An arginine on a helix, one turn from an isoleucine, sets a positive charge beside a hydrophobic surface at this site on the Miro domain of mitochondrial Rho GTPase 1 from Yarrowia lipolytica. A loop and a strand follow the helix, and the binder is a nanobody.

Target sequence: NDVIRIVVCGDEGVGKSSLITSLIKDTYVPNIQKLLPPITIPKGFSSSPDAPLSTVIVDTQFSNSPAEAEHLHREIRQANVIWLVYSDHYSCERVSIFWLPYFRNLGVNLPIVLCANVFDDVDSWNSRDSERIISDEMIPILREFKEIESCIRVSAKLNHNINQAFYLCQKAVMH

Starting nanobody: QVQLQESGGGLVQAGGSLRLSCAASERVENAPYVGWYRQAPGKEREFVATINWSGSTEYADSVKGRFTISRDNAKNTVYLQMNSLKPEDTAVYYCAAIYFFDGLLYEYWGQGTQVTVSS

Folding the sequences together gives this model.
Amino acid sequence: NDVIRIVVCGDEGVGKSSLITSLIKDTYVPNIQKLLPPITIPKGFSSSPDAPLSTVIVDTQFSNSPAEAEHLHREIRQANVIWLVYSDHYSCERVSIFWLPYFRNLGVNLPIVLCANVFDDVDSWNSRDSERIISDEMIPILREFKEIESCIRVSAKLNHNINQAFYLCQKAVMH
Amino acid sequence: QVQLQESGGGLVQAGGSLRLSCAASERVENAPYVGWYRQAPGKEREFVATINWSGSTEYADSVKGRFTISRDNAKNTVYLQMNSLKPEDTAVYYCAAIYFFDGLLYEYWGQGTQVTVSS
């Protein structure tokens, strides 16, 4: 049976490991290990009727180390979808300037779910200003890069939209 | 599900004017992005004009000064006023809107309306 492989990418400090942990624990866990081992989620774990396959989520780390760069390249080449995470204005700019061109240079042609991980409190999360700021960031990227299948705002800290982002990654493969 | 319905297309002589309308089933003032695109036969779809949540507008170079996008929140409609039309403006014109629902961006498209500019 087929397995979906999701590779989680983004600059250091954007919350990749926290998002994965929040998905598994269904709650926020502070002070977690920065590079998680690959995690297998059996089919039926989430309540998605459209995700009949088990899924492997692969955490990553980006640095100047040749060994880490080679490992990242290998994981991306084996993945079915990229869960690309940013968390602030700087890491959002890096999505366009570094990450998306990097994936294109690898020639993998994978669907990408673009994810803004918001560290704000619940009041900021519910404000239209947050939605407007995030949409202003995401829309130019969505318009320039056709490989972006979905754009979603999440919060590992608030445990919001984590399951939805996971479903979008699975849908991008199944679609 | 947001539905977008274009109207106002047709046949017009060069130098003439048309106004396209895009009626939305969801409040257009809540859309971060509403815009017009066009596609001529054998060509890729291209951007024409957009209006964002704050009312700021952007235009393709080929239509600047001739086309004006506007929004009427009371009628829940976005307009494209097209003046000084040229044969190269001949295309199917599509309305597109991006909405932000529960943290997820959704893009919706209308069915398109034909604009034909004769010499």

All structures and all effects of sequence changes here are computed predictions, not measurements. Numbering runs sequentially along each chain, without an antibody scheme; the nanobody ends at 119, so higher numbers always belong to the target.

The starting design is the first lead. Its CDR1 meets that arginine and isoleucine, Arg143 and Ile139, while CDR3 pairs with the target's strand at Cys151 and Arg153.

## Mutant 1

Arginine goes in place of Trp53, which touches target Arg132 and Asp136, and leucine in place of Phe100, which rests against Glu131, Ile134 and Arg153. Predicted binding is much weaker. No reliable pose emerges, and neither substitution can be blamed separately.

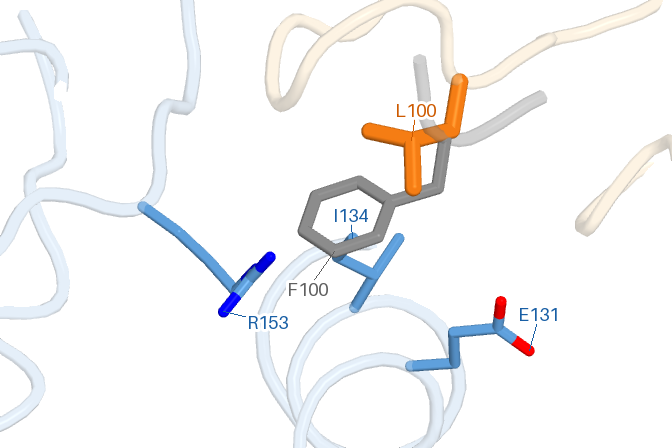
Leucine (orange) in place of Phe100 (gray), with target Glu131, Ile134 and Arg153 (blue). In every panel, a dashed line is a polar contact in that particular model; the discussion ignores those that don't recur across predictions.

## Mutant 2

Leucine in place of Phe100 now comes with phenylalanine in place of Tyr33, whose ring lies against target Ile139 and Arg143. The predicted loss is large, and the binder's placement is uncertain. Suspicion falls on the shared Leu100, though it is not isolated.

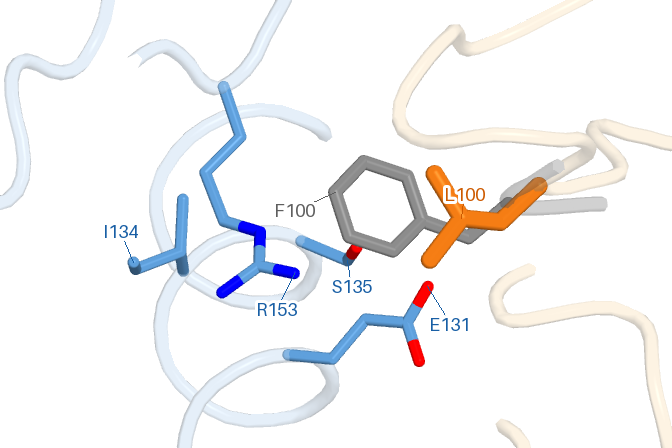
Leucine in place of Phe100, with target Glu131, Ile134, Ser135 and Arg153.

## Mutant 3

Tryptophan in place of Tyr33 enlarges the ring facing target Ile139 and Arg143. Predicted binding is greatly reduced. The indole may be too bulky, but there is no dependable pose to check.

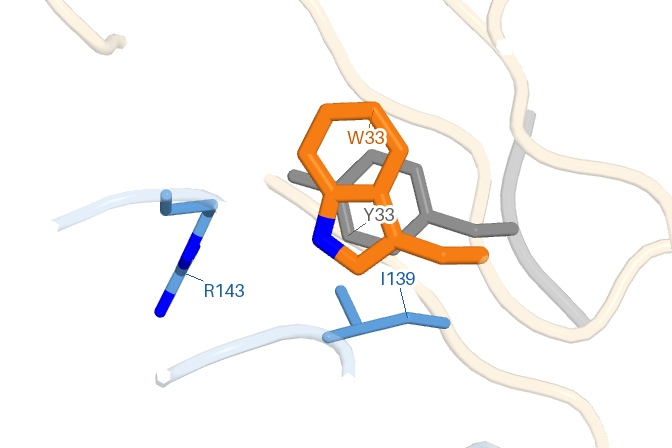
Tryptophan in place of Tyr33, with target Ile139 and Arg143.

## Mutant 4

Glutamate in place of Tyr33 offers the same two target residues an acid. The predicted gain is large, and this becomes the current lead. Glu33 keeps contact with Ile139 and forms a salt bridge with Arg143, so charge pairing probably explains the gain.

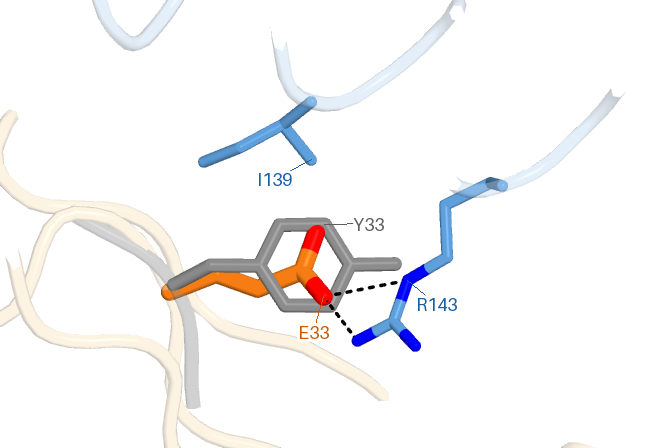
Glutamate in place of Tyr33, with target Ile139 and Arg143.

## Mutant 5

This mutant has glutamate in place of Pro32, which touches target Ser135, and isoleucine in place of Leu104, which touches Ile152 and Leu168. Predicted binding is stronger, and both are carried forward.

Glu32 forms a salt bridge with Arg128 and a hydrogen bond with Ser135, while the backbone of binder Asn30 bonds to Arg128. Ile104 keeps the hydrophobic contacts and adds Gln164. Either substitution could be responsible.

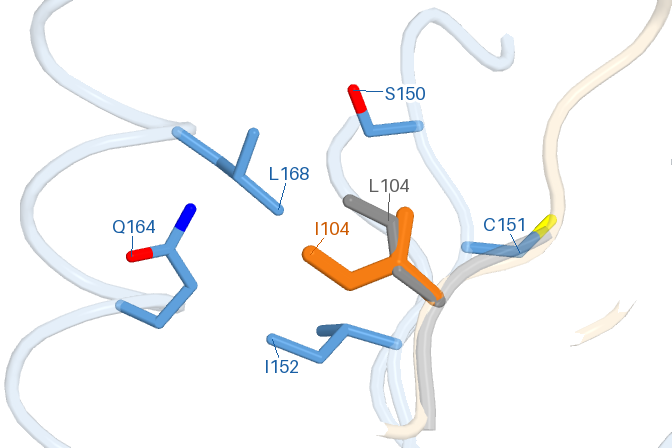
Isoleucine in place of Leu104, with target Ile152, Gln164 and Leu168.

## Mutant 6

Serine goes in place of Asn30, phenylalanine in place of Glu33 and leucine in place of Phe100. The old residues engage the target around Arg128, Arg143 and Glu131, respectively. A large predicted loss follows. Ser30 only grazes Arg128, Phe33 cannot form the salt bridge, and Leu100 retains only Glu131, so the cost may be shared.

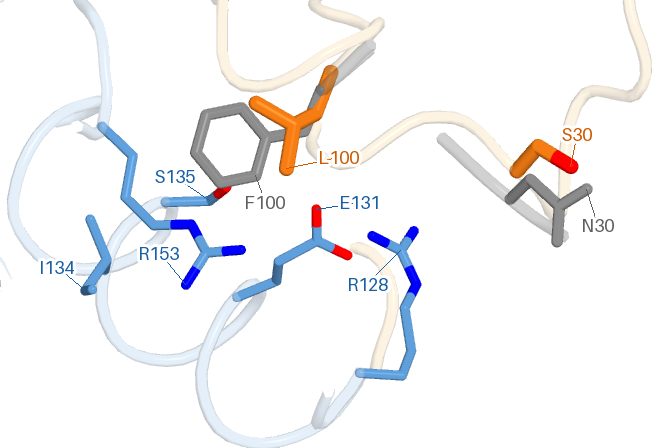
Leucine in place of Phe100 and serine in place of Asn30, with target Arg128, Glu131 and Ile134.

## Mutant 7

Arginine in place of Glu107 reverses a CDR3 charge that has no stable target partner. Predicted binding is reduced. Arg107 hydrogen-bonds to the backbone of target Leu142, Phe145 and Glu149, but the binder shifts. Its Glu32 trades Arg128 for Arg132, loses the Ser135 bond and approaches acidic Asp136, which may outweigh the new bonds.

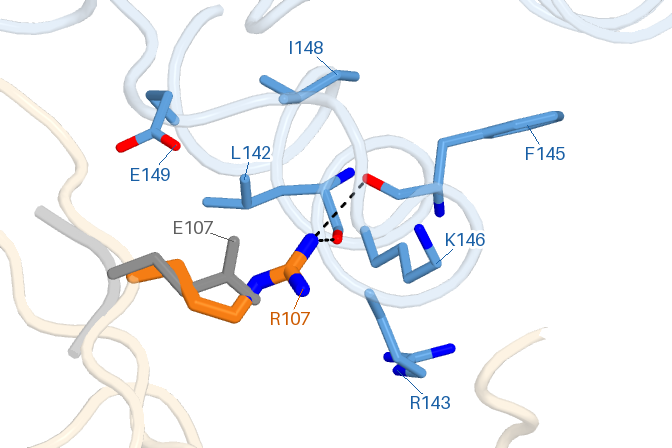
Arginine in place of Glu107, with target Leu142, Phe145, Lys146 and Glu149, the old binder overlaid on the new pose.

## Mutant 8

Leucine goes in place of Glu32, the partner of target Arg128 and Ser135. Predicted binding is far weaker. Leu32 lies against Ser135 and Ile139 but offers neither salt bridge nor side-chain hydrogen bond, suggesting that those polar links matter more than added hydrophobic contact.

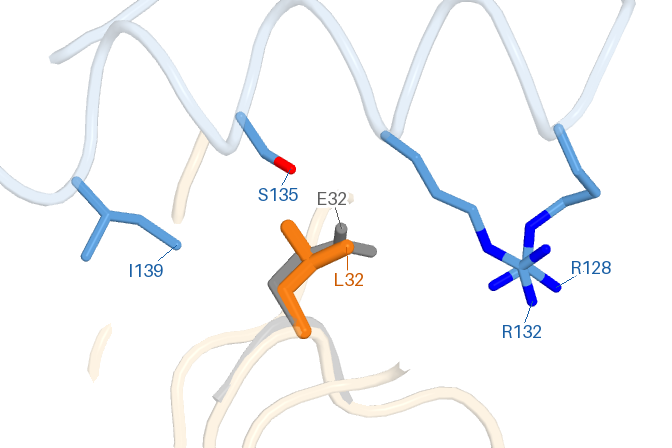
Leucine in place of Glu32, with target Arg128, Ser135 and Ile139.

## Mutant 9

Arginine in place of Trp53 returns, with glutamate in place of Phe101 and aspartate in place of Gly103. Trp53 contacts target Arg132 and Asp136, Phe101 has no lasting partner, and Gly103 bonds to the backbone of Arg153. The predicted loss is large.

Asp103 gains a salt bridge with Arg153, but the pose moves and neither Arg53 nor Glu101 holds the target. Replacing a ring beside Arg132 with another positive charge is a plausible cause.

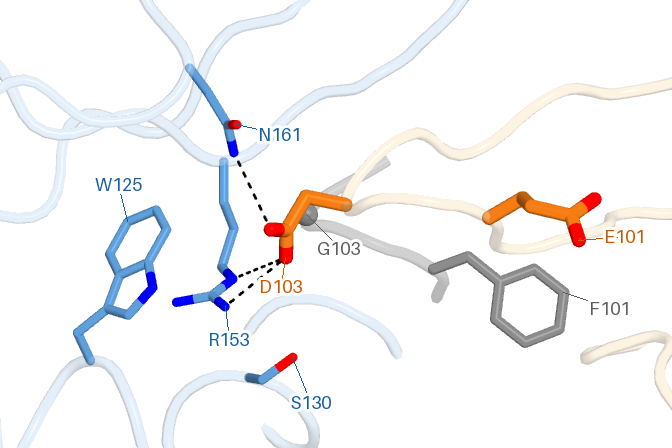
Aspartate in place of Gly103 and glutamate in place of Phe101, with target Trp125, Arg153 and Asn161.

## Mutant 10

Phenylalanine in place of Glu33, the partner of target Ile139 and Arg143, now comes alone. Predicted binding is sharply reduced, with no trustworthy pose. The current lead appears to depend on this salt bridge.

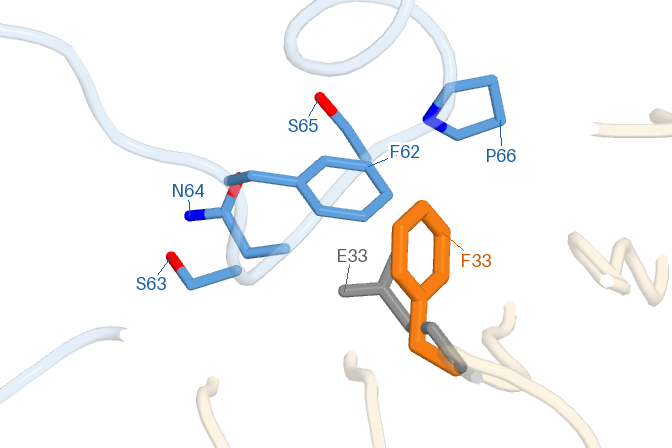
Phenylalanine in place of Glu33, with target Phe62 through Pro66, the old binder overlaid on the new pose.

## Mutant 11

Aspartate in place of Gly103, beside target Arg153, also comes alone. Predicted binding is essentially unchanged, and glycine stays. Asp103 adds a salt bridge with Arg153 and a hydrogen bond with Asn161, perhaps offset by nearby Glu131 and by backbone bonds lost elsewhere. This points toward the other two substitutions in mutant 9.

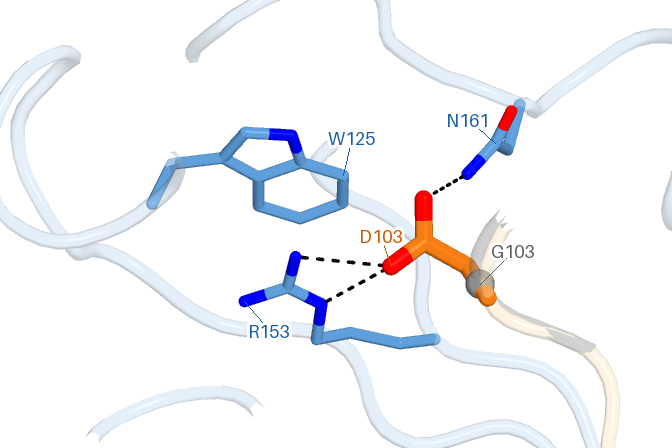
Aspartate in place of Gly103, with target Trp125, Arg153 and Asn161.

## Mutant 12

Tyrosine in place of Asn52 accompanies arginine in place of Glu107; neither old residue consistently touches the target. Predicted binding is much weaker. Arg107 grips the target loop's backbone, while Tyr52 hardly reaches Arg143. As in mutant 7, the pose shifts and CDR1 loses its bonds to Arg128 and Ser135, apparently without enough compensation.

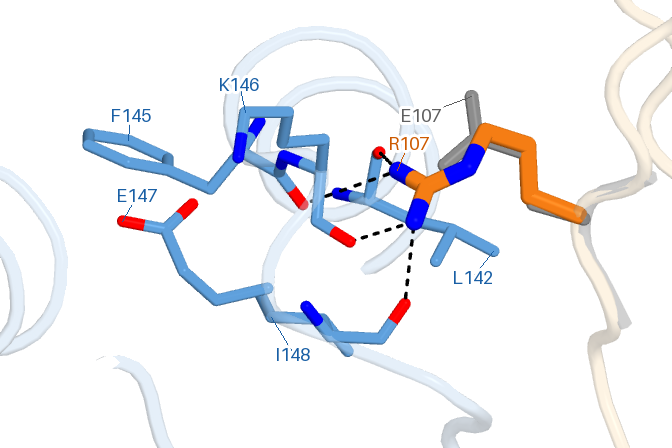
Arginine in place of Glu107, with target Leu142, Phe145, Lys146 and Ile148, the old binder overlaid on the new pose.

## Mutant 13

Phenylalanine in place of Glu33, which pairs with target Arg143, joins tyrosine in place of Asn52 and arginine in place of Glu107. Predicted binding is improved, and all three enter the current lead.

The pose shifts again. Phe33 lies across Ile139, Leu142 and Arg143, Tyr52 covers Ile139, and Arg107 bonds to the backbone of Leu142 and the following loop. Framework residues Tyr37 and Arg45 gain contacts with Arg143 and Lys146, respectively.

Only Phe33 separates this from mutant 12, so the substitution that costs so much in mutant 10 helps here. The shifted pose probably gives its ring a hydrophobic seat that glutamate fills poorly.

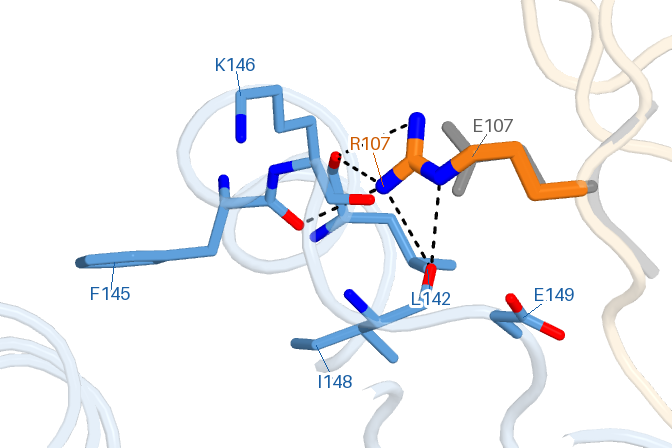
Arginine in place of Glu107, with target Leu142, Phe145, Lys146, Ile148 and Glu149, the old binder overlaid on the new pose.

## Mutant 14

Tryptophan goes in place of both Phe33 and Gly103, and valine in place of Ile104. Phe33 covers target Ile139, Leu142 and Arg143, Gly103 skims Glu131 and the strand, and Ile104 meets Ile152, Gln164 and Leu168. The result is a large predicted loss. Trp33 keeps only Arg143, Val104 loses Gln164, and Trp103 reaches Asn126 and Glu131. Poorer packing on the helix may contribute.

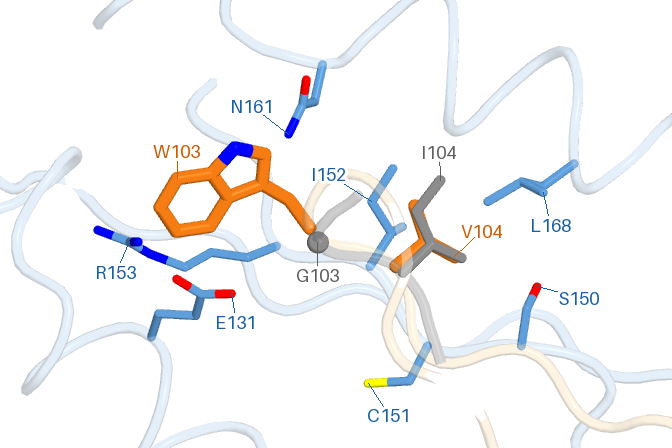
Valine in place of Ile104 and tryptophan in place of Gly103, with target Glu131, Ile152 and Leu168.

## Mutant 15

Tryptophan in place of Glu32 and aspartate in place of Glu58 alter the acids paired with target Arg132 and Arg143, respectively. Predicted binding is greatly reduced. Asp58 keeps its salt bridge, whereas Trp32 lies against Ser135, Asp136 and Ile139, and binder Phe33 loses Ile139. The tryptophan seems the likelier cause, though it is not isolated.

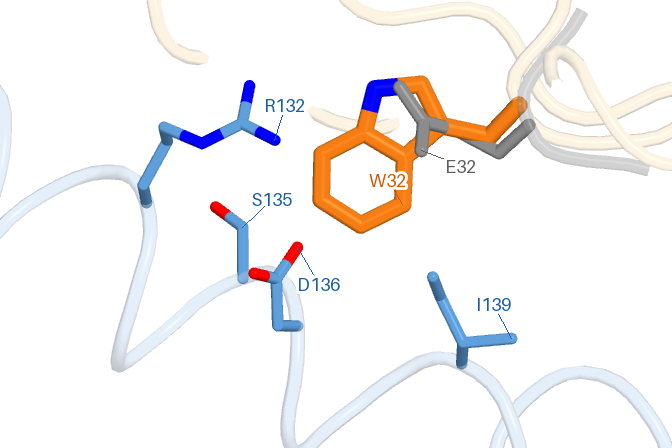
Tryptophan in place of Glu32, with target Arg132, Ser135, Asp136 and Ile139.

## Mutant 16

Tyrosine in place of Phe33 adds a hydroxyl at the target helix, and valine in place of Gly103 adds bulk where contact with the strand is faint. Predicted binding is far weaker. Tyr33 loses Ile139 and Leu142, while Val103 touches Ile152 and Asn161. The hydroxyl may suit that hydrophobic surface poorly, or valine may strain CDR3.

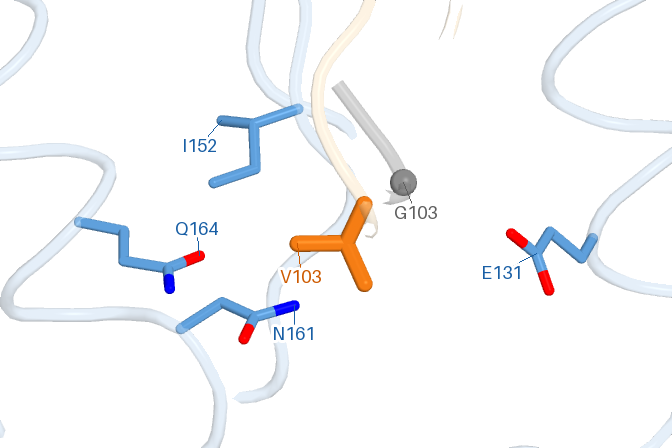
Valine in place of Gly103, with target Glu131, Ile152, Asn161 and Gln164.

## Mutant 17

Valine in place of Ile98 shortens a side chain resting on target Leu142. Predicted binding is about the same, and Ile98 stays. Val98 only brushes Leu142, a small cost perhaps because binder Phe33, Leu105 and Arg107 also cover it.

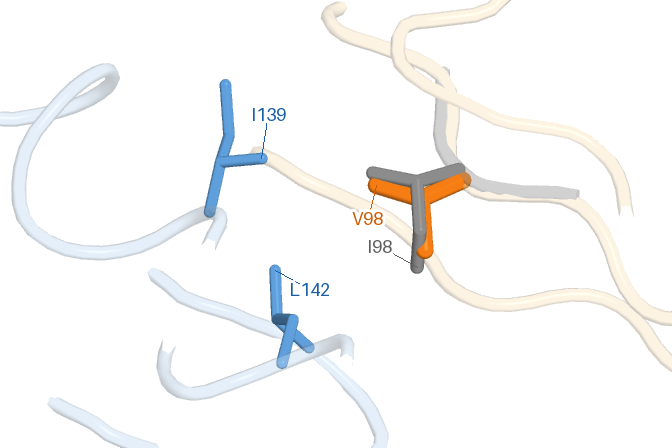
Valine in place of Ile98, with target Ile139 and Leu142.

## Mutant 18

Valine goes in place of Glu58, which pairs with target Arg143, and tryptophan in place of Leu105, which nestles among Ser135, Met138, Ile139, Leu142 and Cys151. Predicted binding is weaker. Val58 touches Arg143 without a salt bridge. Trp105 keeps the backbone bond to Cys151 but leaves Met138, Ile139 and Leu142. Either loss could explain the result.

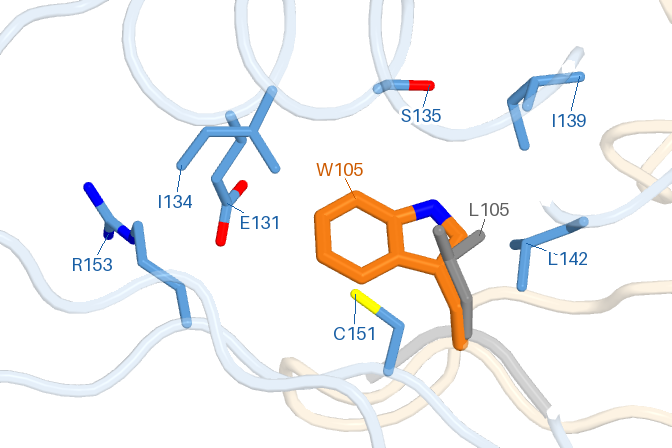
Tryptophan in place of Leu105, with target Ile134, Ser135, Ile139, Leu142 and Cys151.

## The preferred design

Mutant 13 ranks highest, with predicted binding far stronger than the start. It carries Glu32, Phe33, Tyr52, Ile104 and Arg107.

Final sequence: QVQLQESGGGLVQAGGSLRLSCAASERVENAEFVGWYRQAPGKEREFVATIYWSGSTEYADSVKGRFTISRDNAKNTVYLQMNSLKPEDTAVYYCAAIYFFDGILYRYWGQGTQVTVSS

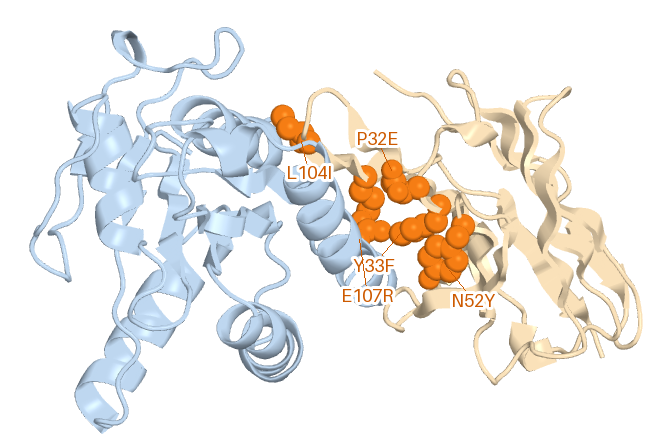
The final complex, with the target pale blue, the binder pale orange and side chains that differ from the start as orange spheres.

The predictions favor a binder that covers target Ile139 and Leu142 with hydrophobic side chains and meets the flanking arginines with acids. Binder Phe33 and Leu105 form that center, supported by Tyr52 and by isoleucine or valine at 98, while Glu32 and Glu58 pair with Arg132 and Arg143. In CDR3, Ile104 covers Ile152 and Leu168, Leu105 bonds to the strand, and Arg107 supplies hydrogen bonds to the loop's backbone.

Position 33 is best chosen together with 52 and 107: the predictions favor glutamate alongside Asn52 and Glu107, but phenylalanine alongside Tyr52 and Arg107. They disfavor taking only part of that trio in the combinations tried, as well as tryptophan at 33 and hydrophobic replacements for Glu32. Arginine at 53, leucine at 100, valine or tryptophan at 103, and tryptophan at 105 also warrant caution, although each appears only alongside other substitutions.